Mutating a nanobody against a stress-response A/B barrel protein

The target was a stress-response A/B barrel domain-containing protein from Bacteroidia, possibly just one domain of it: MKNAPSDVLVHHVYFWLHEPDSPDAREQMQRALEELSTIETIRYAHLGVPAATESRDVVDHSYTYSLMLFFDSKEDQDSYQIDSQHLQFVEENQHLWERVIVYDSVKW

The starting nanobody, numbered sequentially rather than by an antibody scheme: EVQLVESGGGQVETGGSLRLSCQASGSTSSINLMAWFRQRPGKEREFVATILISNGYTTYGSSVKGRFTISRDNAKSTVYLQMNSLKPEDTAVYYCYAMVGLYESWGQGTQVTVSS

Computed backbone of the complex, before any changes:
Amino acid sequence: MKNAPSDVLVHHVYFWLHEPDSPDAREQMQRALEELSTIETIRYAHLGVPAATESRDVVDHSYTYSLMLFFDSKEDQDSYQIDSQHLQFVEENQHLWERVIVYDSVKW
Amino acid sequence: EVQLVESGGGQVETGGSLRLSCQASGSTSSINLMAWFRQRPGKEREFVATILISNGYTTYGSSVKGRFTISRDNAKSTVYLQMNSLKPEDTAVYYCYAMVGLYESWGQGTQVTVSS
Repeated sequence: MKNAPSDVLVHHVYFWLHEPDSPDAREQMQRALEELSTIETIRYAHLGVPAATESRDVVDHSYTYSLMLFFDSKEDQDSYQIDSQHLQFVEENQHLWERVIVYDSVKW
Repeated sequence: EVQLVESGGGQVETGGSLRLSCQASGSTSSINLMAWFRQRPGKEREFVATILISNGYTTYGSSVKGRFTISRDNAKSTVYLQMNSLKPEDTAVYYCYAMVGLYESWGQGTQVTVSS
């Protein structure tokens, strides 16, 4: 079992696009998420789509993109939040999504 | 919904100072951060300064660091940009910005002109 820093913060974001079947919207969103993931304070990033797991009442496959970011601390996430690349991400791409949900968590 | 109103722009000589204000109204408790951007003549809009509302963390563009200070008054839902040691290249329209969740709101802009 790997040792993780005790202050690790997981920032998990789910996006629902206005036009989830639009190839242009998907291309722009994927490029934007890739660029966003280069922000220096991000320890690890997973960029995803709904996995092809079985449909069950507790499984929500309805989102378009998943962004999961690991930070070594809340301070690193705060720095990410005010980073100019993060502001640019929102400015250039907010028209793509109709719904966003964020789950932030830390180790118990 | 958040609305932003800038004030404090104007004309000033090189080496002078100005203080810009941006007052937020509407659903202001939902604001994550506020920022200033500027658009110099013939240039694209560029980042100037950001303040994270929850803890006051700030970040500055390299061309203004050490000369400009962003600050806030949470009771009035207002942020300020103190601009010192102004140079002609600081001439621009300055825009207030707020991030609410993963959405943005912009002010109308205020002109700052620095004469040599």

All structures and binding effects described here were predicted by computer, not measured in a lab.

The first mutant, L33Y/Y103K, lowered predicted binding relative to the starting design. In the nanobody's CDR1, Leu33 had rested against the target's helical residues Ile82 and Leu87, while Tyr103 in CDR3 lay against target Trp97. The mutant could not be placed reliably on the target, so its contacts are unknown. Added bulk at 33 or a charge at 103 could have been responsible.

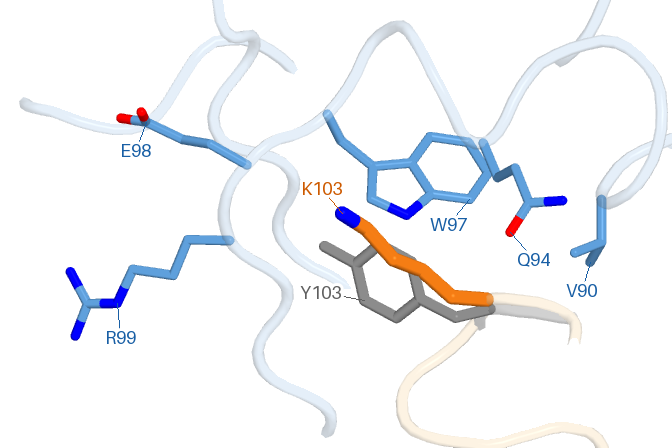
Y103K near target Gln94, Trp97 and Glu98, with the old side chain in gray, the new one in orange and target residues in blue. Here and below, any dashes link polar atoms that lie close in one sampled model; a bond that most other predictions lack is treated as absent in the text.

I51A/L52I, within CDR2, was predicted to disfavor binding. Ile51 had made no lasting contact with the target, but Leu52 had touched target Asp78 and Ile82. No dependable binding arrangement emerged. Isoleucine branches closer to the backbone than leucine and may have fitted less well, or alanine may have removed support from the loop.

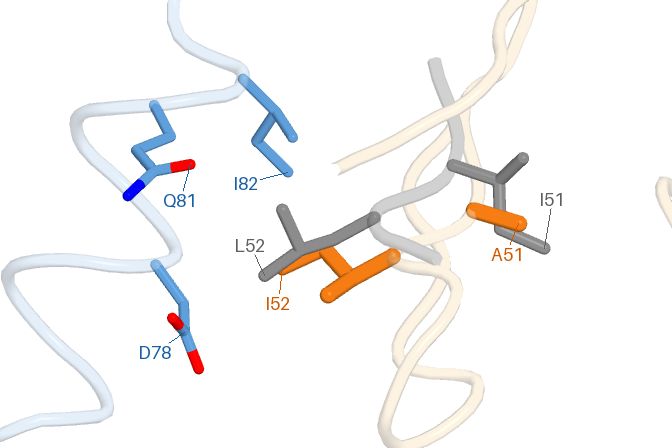
L52I and I51A, shown with target Asp78, Gln81 and Ile82.

With L33N/T58V, the modelled binder underperformed the incumbent, still the starting design, and its position on the target was uncertain. Thr58 in CDR2 had only grazed target Ile82. Asparagine at 33 put a polar amide where leucine had covered target Ile82 and Leu87, which seems the likelier cost, though the mutations were not tested apart.

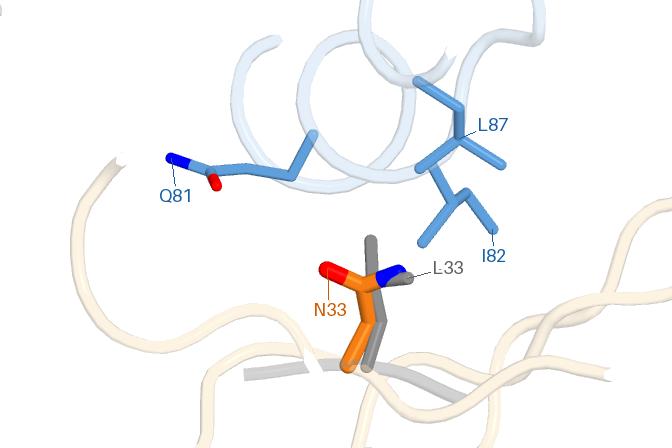
L33N beside target Gln81, Ile82 and Leu87.

Benchmarked against the incumbent, T59V/L102Q ranked lower for predicted binding. Thr59 in CDR2 had leaned on target Ile82. Leu102 in CDR3 had nestled among target Phe15, Trp97 and Val100, with a backbone hydrogen bond to Trp97. The mutant gave no trustworthy complex to inspect, but glutamine's amide would plausibly be a poor match for that greasy patch.

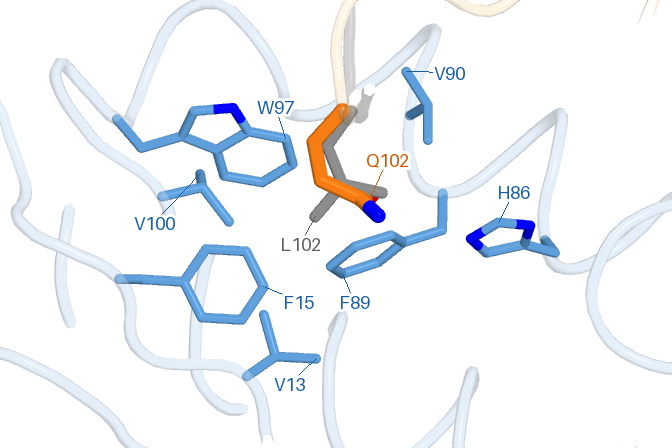
L102Q among target Val13, Phe15, Trp97 and Val100.

L33T/Y103N was a probable impairment, again without a well-defined complex. Both new side chains were smaller and more polar than the old ones, offering less hydrophobic surface to target Ile82 and Leu87 on one side and target Trp97 on the other. Which change mattered could not be told.

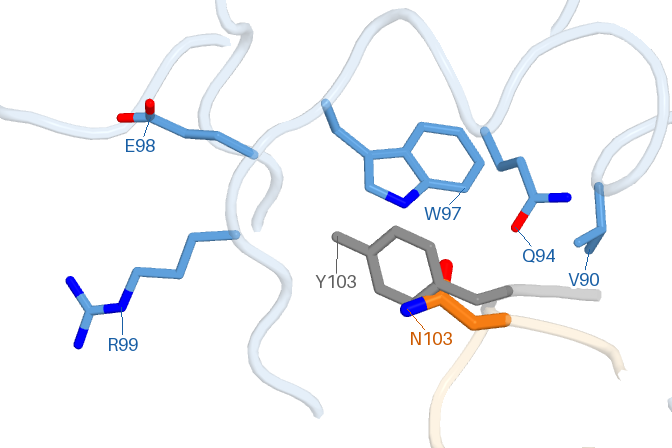
Y103N near target Gln94, Trp97 and Glu98.

L52A/Y103E probably left the binder holding the target less tightly, and its placement was unresolved. Alanine removed most of the side chain that had met target Asp78 and Ile82. Glutamate replaced the ring against target Trp97 with a negative charge, not far from target Glu98. Either might have hurt, and the starting design remained the incumbent.

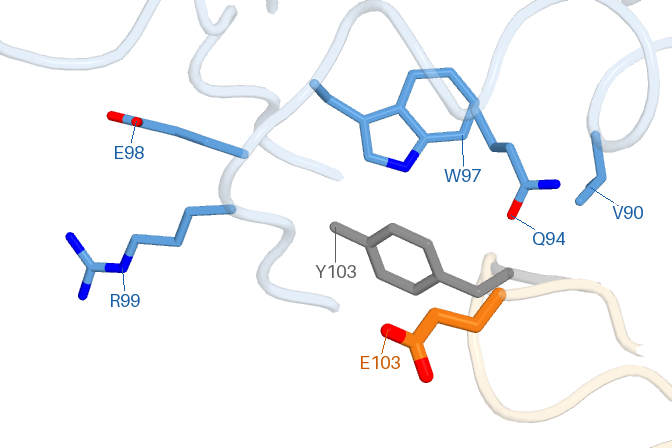
Y103E, laid onto the earlier design's pose, near target Gln94, Trp97 and Glu98.

Next, N32D/Y103F raised predicted binding and became the incumbent. Position 32 in CDR1 had no persistent target contact as either asparagine or aspartate. Phe103 lay against target Trp97 much as tyrosine had, so the hydroxyl appeared dispensable. The contacts did not explain the gain, and neither mutation can claim it alone.

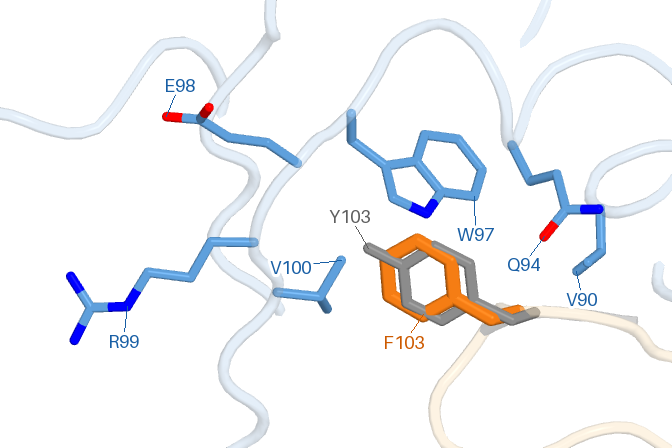
Y103F with target Gln94, Trp97 and Val100.

F103L/E104R, within CDR3, was predicted to disfavor binding strongly. Besides Phe103's contact with target Trp97, it altered a busy position. Glu104 had pressed against target Val90, Glu91 and Gln94, hydrogen bonding to the backbone of Glu91 and to Gln94, the latter partly through its own backbone. Arginine might seem a natural partner for Glu91, but no credible complex was found. Its length may have been hard to accommodate, although the leucine could also have contributed.

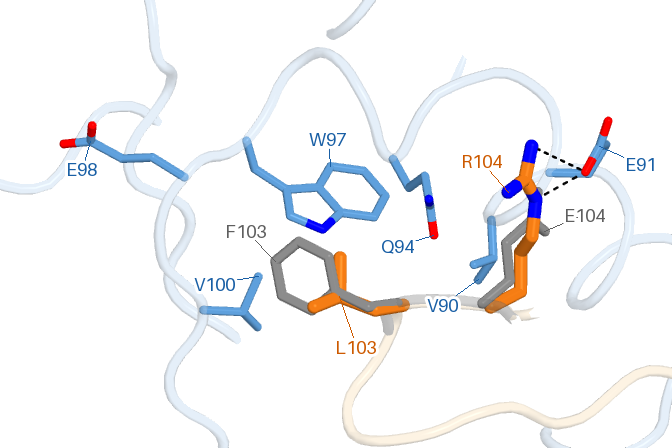
E104R and F103L beside target Val90, Glu91, Gln94 and Trp97.

Assessed on its own, E104A far outperformed the incumbent in predicted binding and replaced it. Alanine gave up the glutamate's side-chain contacts and kept only the backbone hydrogen bond to target Gln94. Meanwhile, the binder's Tyr97 in CDR3 gained a hydrogen bond to the backbone of target Leu87. A reasonable inference is that a long, acidic side chain beside target Glu91 had cost more than its contacts earned, and that trimming it let CDR3 settle against the helix.

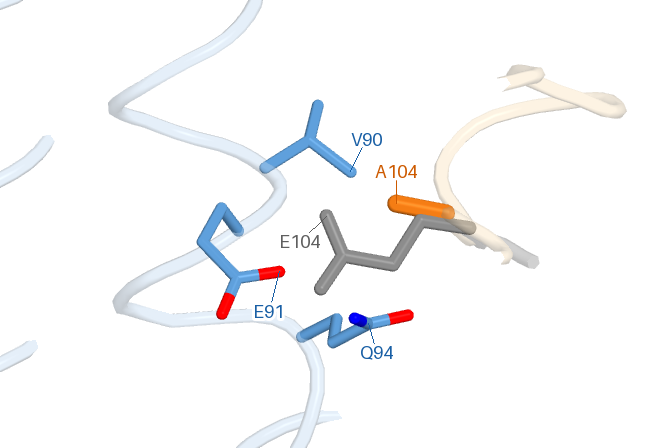
E104A next to target Val90, Glu91 and Gln94.

Compared with this new incumbent, N55Y ranked far lower for predicted binding. Asn55 in CDR2 had hydrogen bonded to target Asp78, whereas tyrosine lost that bond and lay against target Lys74. As the only mutation, it carried the whole effect. A short amide able to donate a hydrogen bond to the carboxylate apparently suited this spot much better than a large ring.

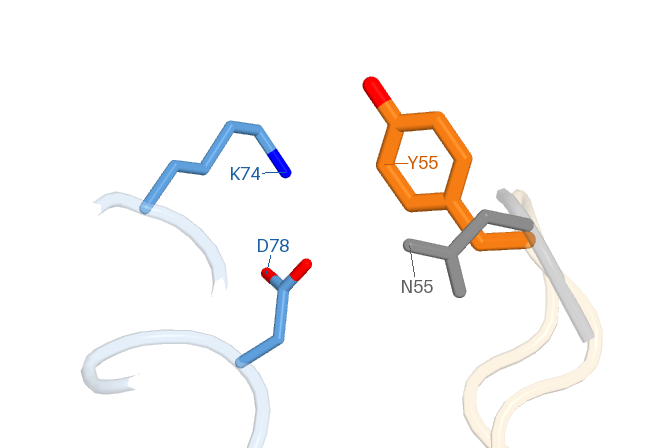
N55Y with target Lys74 and Asp78.

T50A/L102Y was a probable improvement, and both mutations were carried forward. In CDR2, Ala50 kept threonine's contact with target Ile82 but lost the one with Leu87. Tyr102 retained leucine's contacts with target Phe15, Trp97 and Val100, including the backbone hydrogen bond. It also reached target Val13, Phe89, Val90 and Val102, and hydrogen bonded to His11. The ring seemed to fill a hydrophobic pocket between the target's strands and helix more completely. That is an appealing explanation, but T50A's share was not separated out.

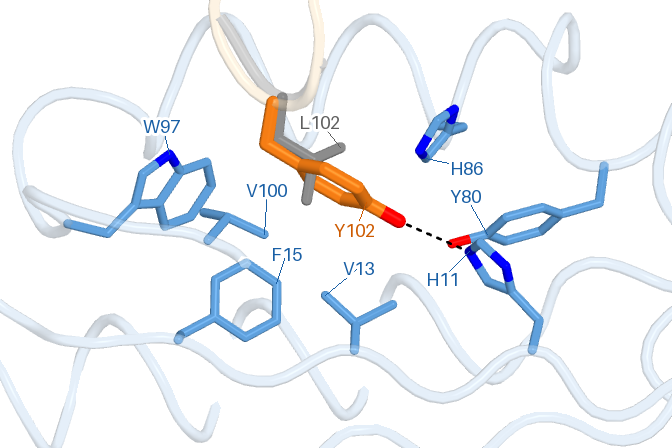
L102Y among target His11, Val13, Phe15, Trp97 and Val100.

I51F/A104P probably left the binder gripping the target much less tightly. Position 51 only brushed target Ile82 before and after. Pro104 touched target Gln94, but the backbone hydrogen bond that alanine had made was gone. Proline has no backbone NH to donate and restricts the chain's shape, which could account for the drop. The bulkier Phe51 might also have disturbed CDR2.

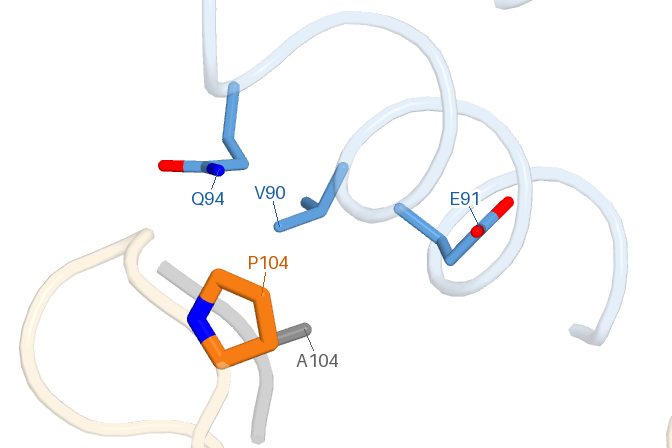
A104P beside target Val90, Glu91 and Gln94.

In the next mutant, N55R/M99N lowered predicted binding. Arg55 traded asparagine's hydrogen bond for a salt bridge to target Asp78, but also brought its positive charge up against target Lys74. In CDR3, Met99 had covered target His86, Leu87 and Val90, which the shorter, polar Asn99 hardly reached. New contacts elsewhere, from binder Leu52, Tyr97 and Phe103 to target Gln81, Glu91 and Val100 respectively, did not compensate. Repulsion and lost hydrophobic cover are both plausible causes.

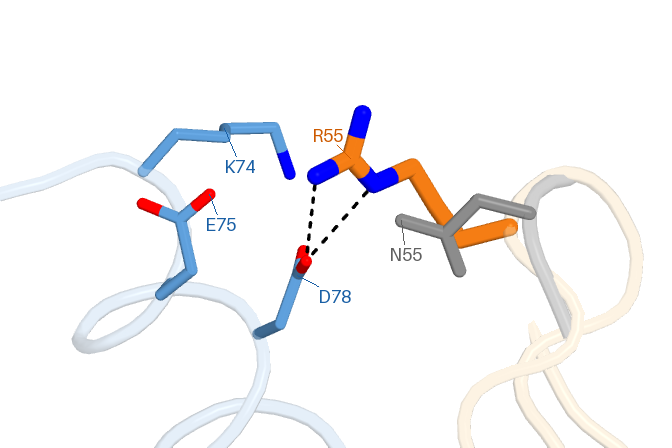
N55R near target Lys74, Glu75 and Asp78.

Y102F/F103T, both in CDR3, had a roughly neutral influence on predicted binding, and the incumbent stayed. Phe102 lost the hydrogen bond to target His11 and the contacts with Phe89 and Val90, but held on to Val13, Phe15, Trp97, Val100 and Val102. Thr103 left target Trp97 and only skimmed Val90 and Gln94, while binder Ala104 picked up a contact with target Glu91. Unless the mutations offset each other, the ring at 102 mattered more than its hydroxyl, and the ring at 103 was expendable.

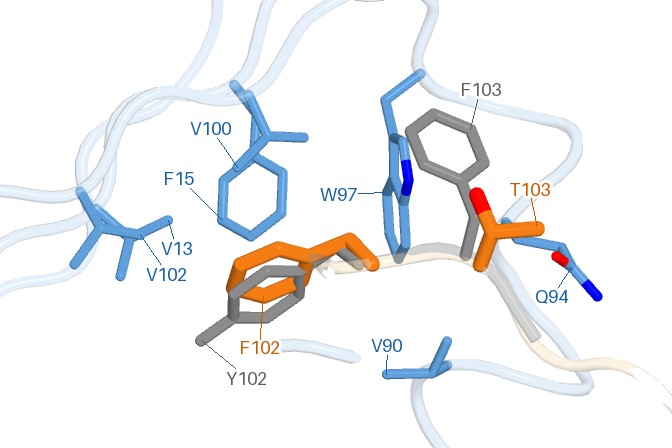
Y102F and F103T with target Val13, Phe15, Gln94, Trp97 and Val100.

With N55Y/Y97H, the binder fell far short of the incumbent in predicted binding. Tyr55 again failed to hydrogen bond with target Asp78. The shorter His97 made no stable target contact, forfeiting tyrosine's packing and hydrogen bond at target Leu87. Binder Leu33 also lost target Ile82 and Met99 lost target His86, although Phe103 gained target Val100. Since N55Y had been very damaging alone, the cost of Y97H remained unclear.

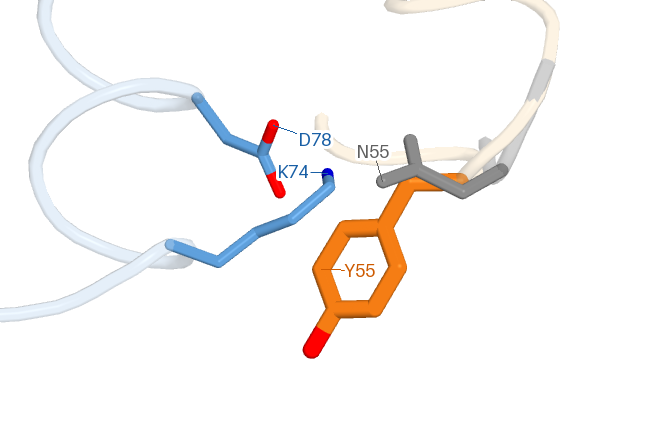
N55Y, from the N55Y/Y97H mutant, near target Lys74 and Asp78.

Set against the incumbent, L33V/Y57L ranked higher for predicted binding and took its place. Val33 kept target Ile82 and Leu87 and added Gln81. In CDR2, Leu57 kept tyrosine's contacts with target Asp78 and Ile82 but let go of Ser79. Framework residue Phe37 now touched target Gln88, and binder Tyr97 touched Glu91. Smaller hydrophobic side chains may have let the helix sit more snugly. That would fit the poorer showing of mutants with bulky tyrosine or polar asparagine or threonine at 33, though every one of these changes came with a partner.

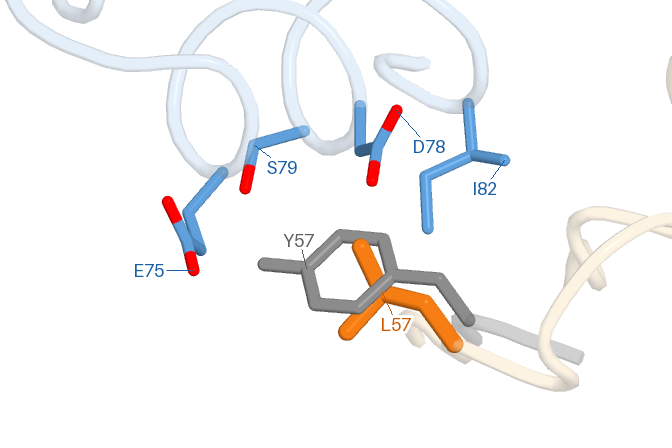
Y57L beside target Asp78, Ser79 and Ile82.

F103S was a probable wash and was not kept. Phe103 had lain against target Trp97 and Val100, while serine made only glancing contact with Val90 and Gln94. Binder Ala104 gained target Glu91, Val33 lost target Gln81, and Tyr102 lost both its contact with target Val90 and a hydrogen bond it had made to target Tyr80 in the incumbent. This single mutation suggested that, at least with a ring at 102, the packing at 103 added little.

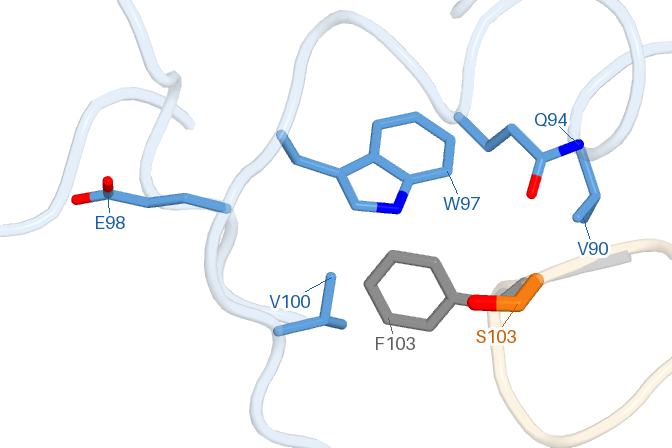
F103S near target Val90, Gln94, Trp97 and Val100.

The best design overall carried N32D/L33V/T50A/Y57L/L102Y/Y103F/E104A. Its predicted binding was far better than the starting design's, and its interface was modelled with confidence.

Its sequence was: EVQLVESGGGQVETGGSLRLSCQASGSTSSIDVMAWFRQRPGKEREFVAAILISNGLTTYGSSVKGRFTISRDNAKSTVYLQMNSLKPEDTAVYYCYAMVGYFASWGQGTQVTVSS

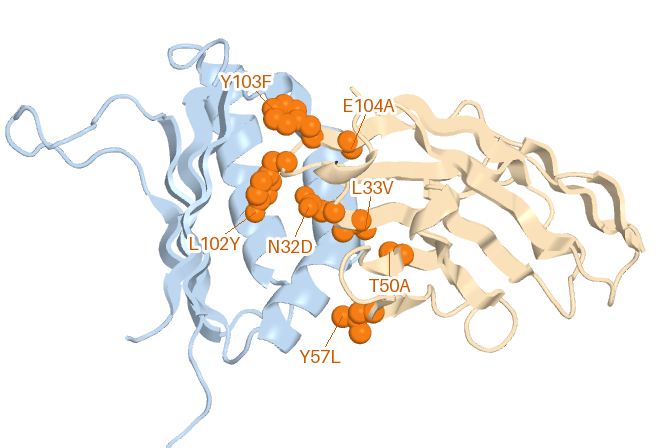
The whole final complex, with the target in pale blue, the binder in pale orange and the side chains that differ from the start as orange spheres.

The predictions favor a binder that covers the target's helical Ile82, Leu87 and Val90 with hydrophobic side chains. Compact residues such as Val33, Ala50, Leu52 and Leu57 served around Ile82, while Phe37, Phe47, Tyr97 and Met99 gathered around Leu87, with Tyr97 also hydrogen bonding to its backbone. They also favor an aromatic ring at binder position 102, in the pocket lined by target Val13, Phe15, Trp97 and Val100. Tyrosine there can reach target His11 and Tyr80, though a mutant with phenylalanine did about as well. Its neighbor at 103 tolerated a small polar residue in the later designs.

The clearest preferences, each shown by a single mutation, were asparagine over tyrosine at binder position 55, facing target Asp78, and alanine over glutamate at 104, where a backbone hydrogen bond to target Gln94 was enough. The predictions argue against a bulky ring at 55 and an acid at 104. More tentatively, because the evidence came from paired mutations, they argue against arginine at either position, proline at 104, a large or polar side chain at 33, and polar amides at 99 and 102.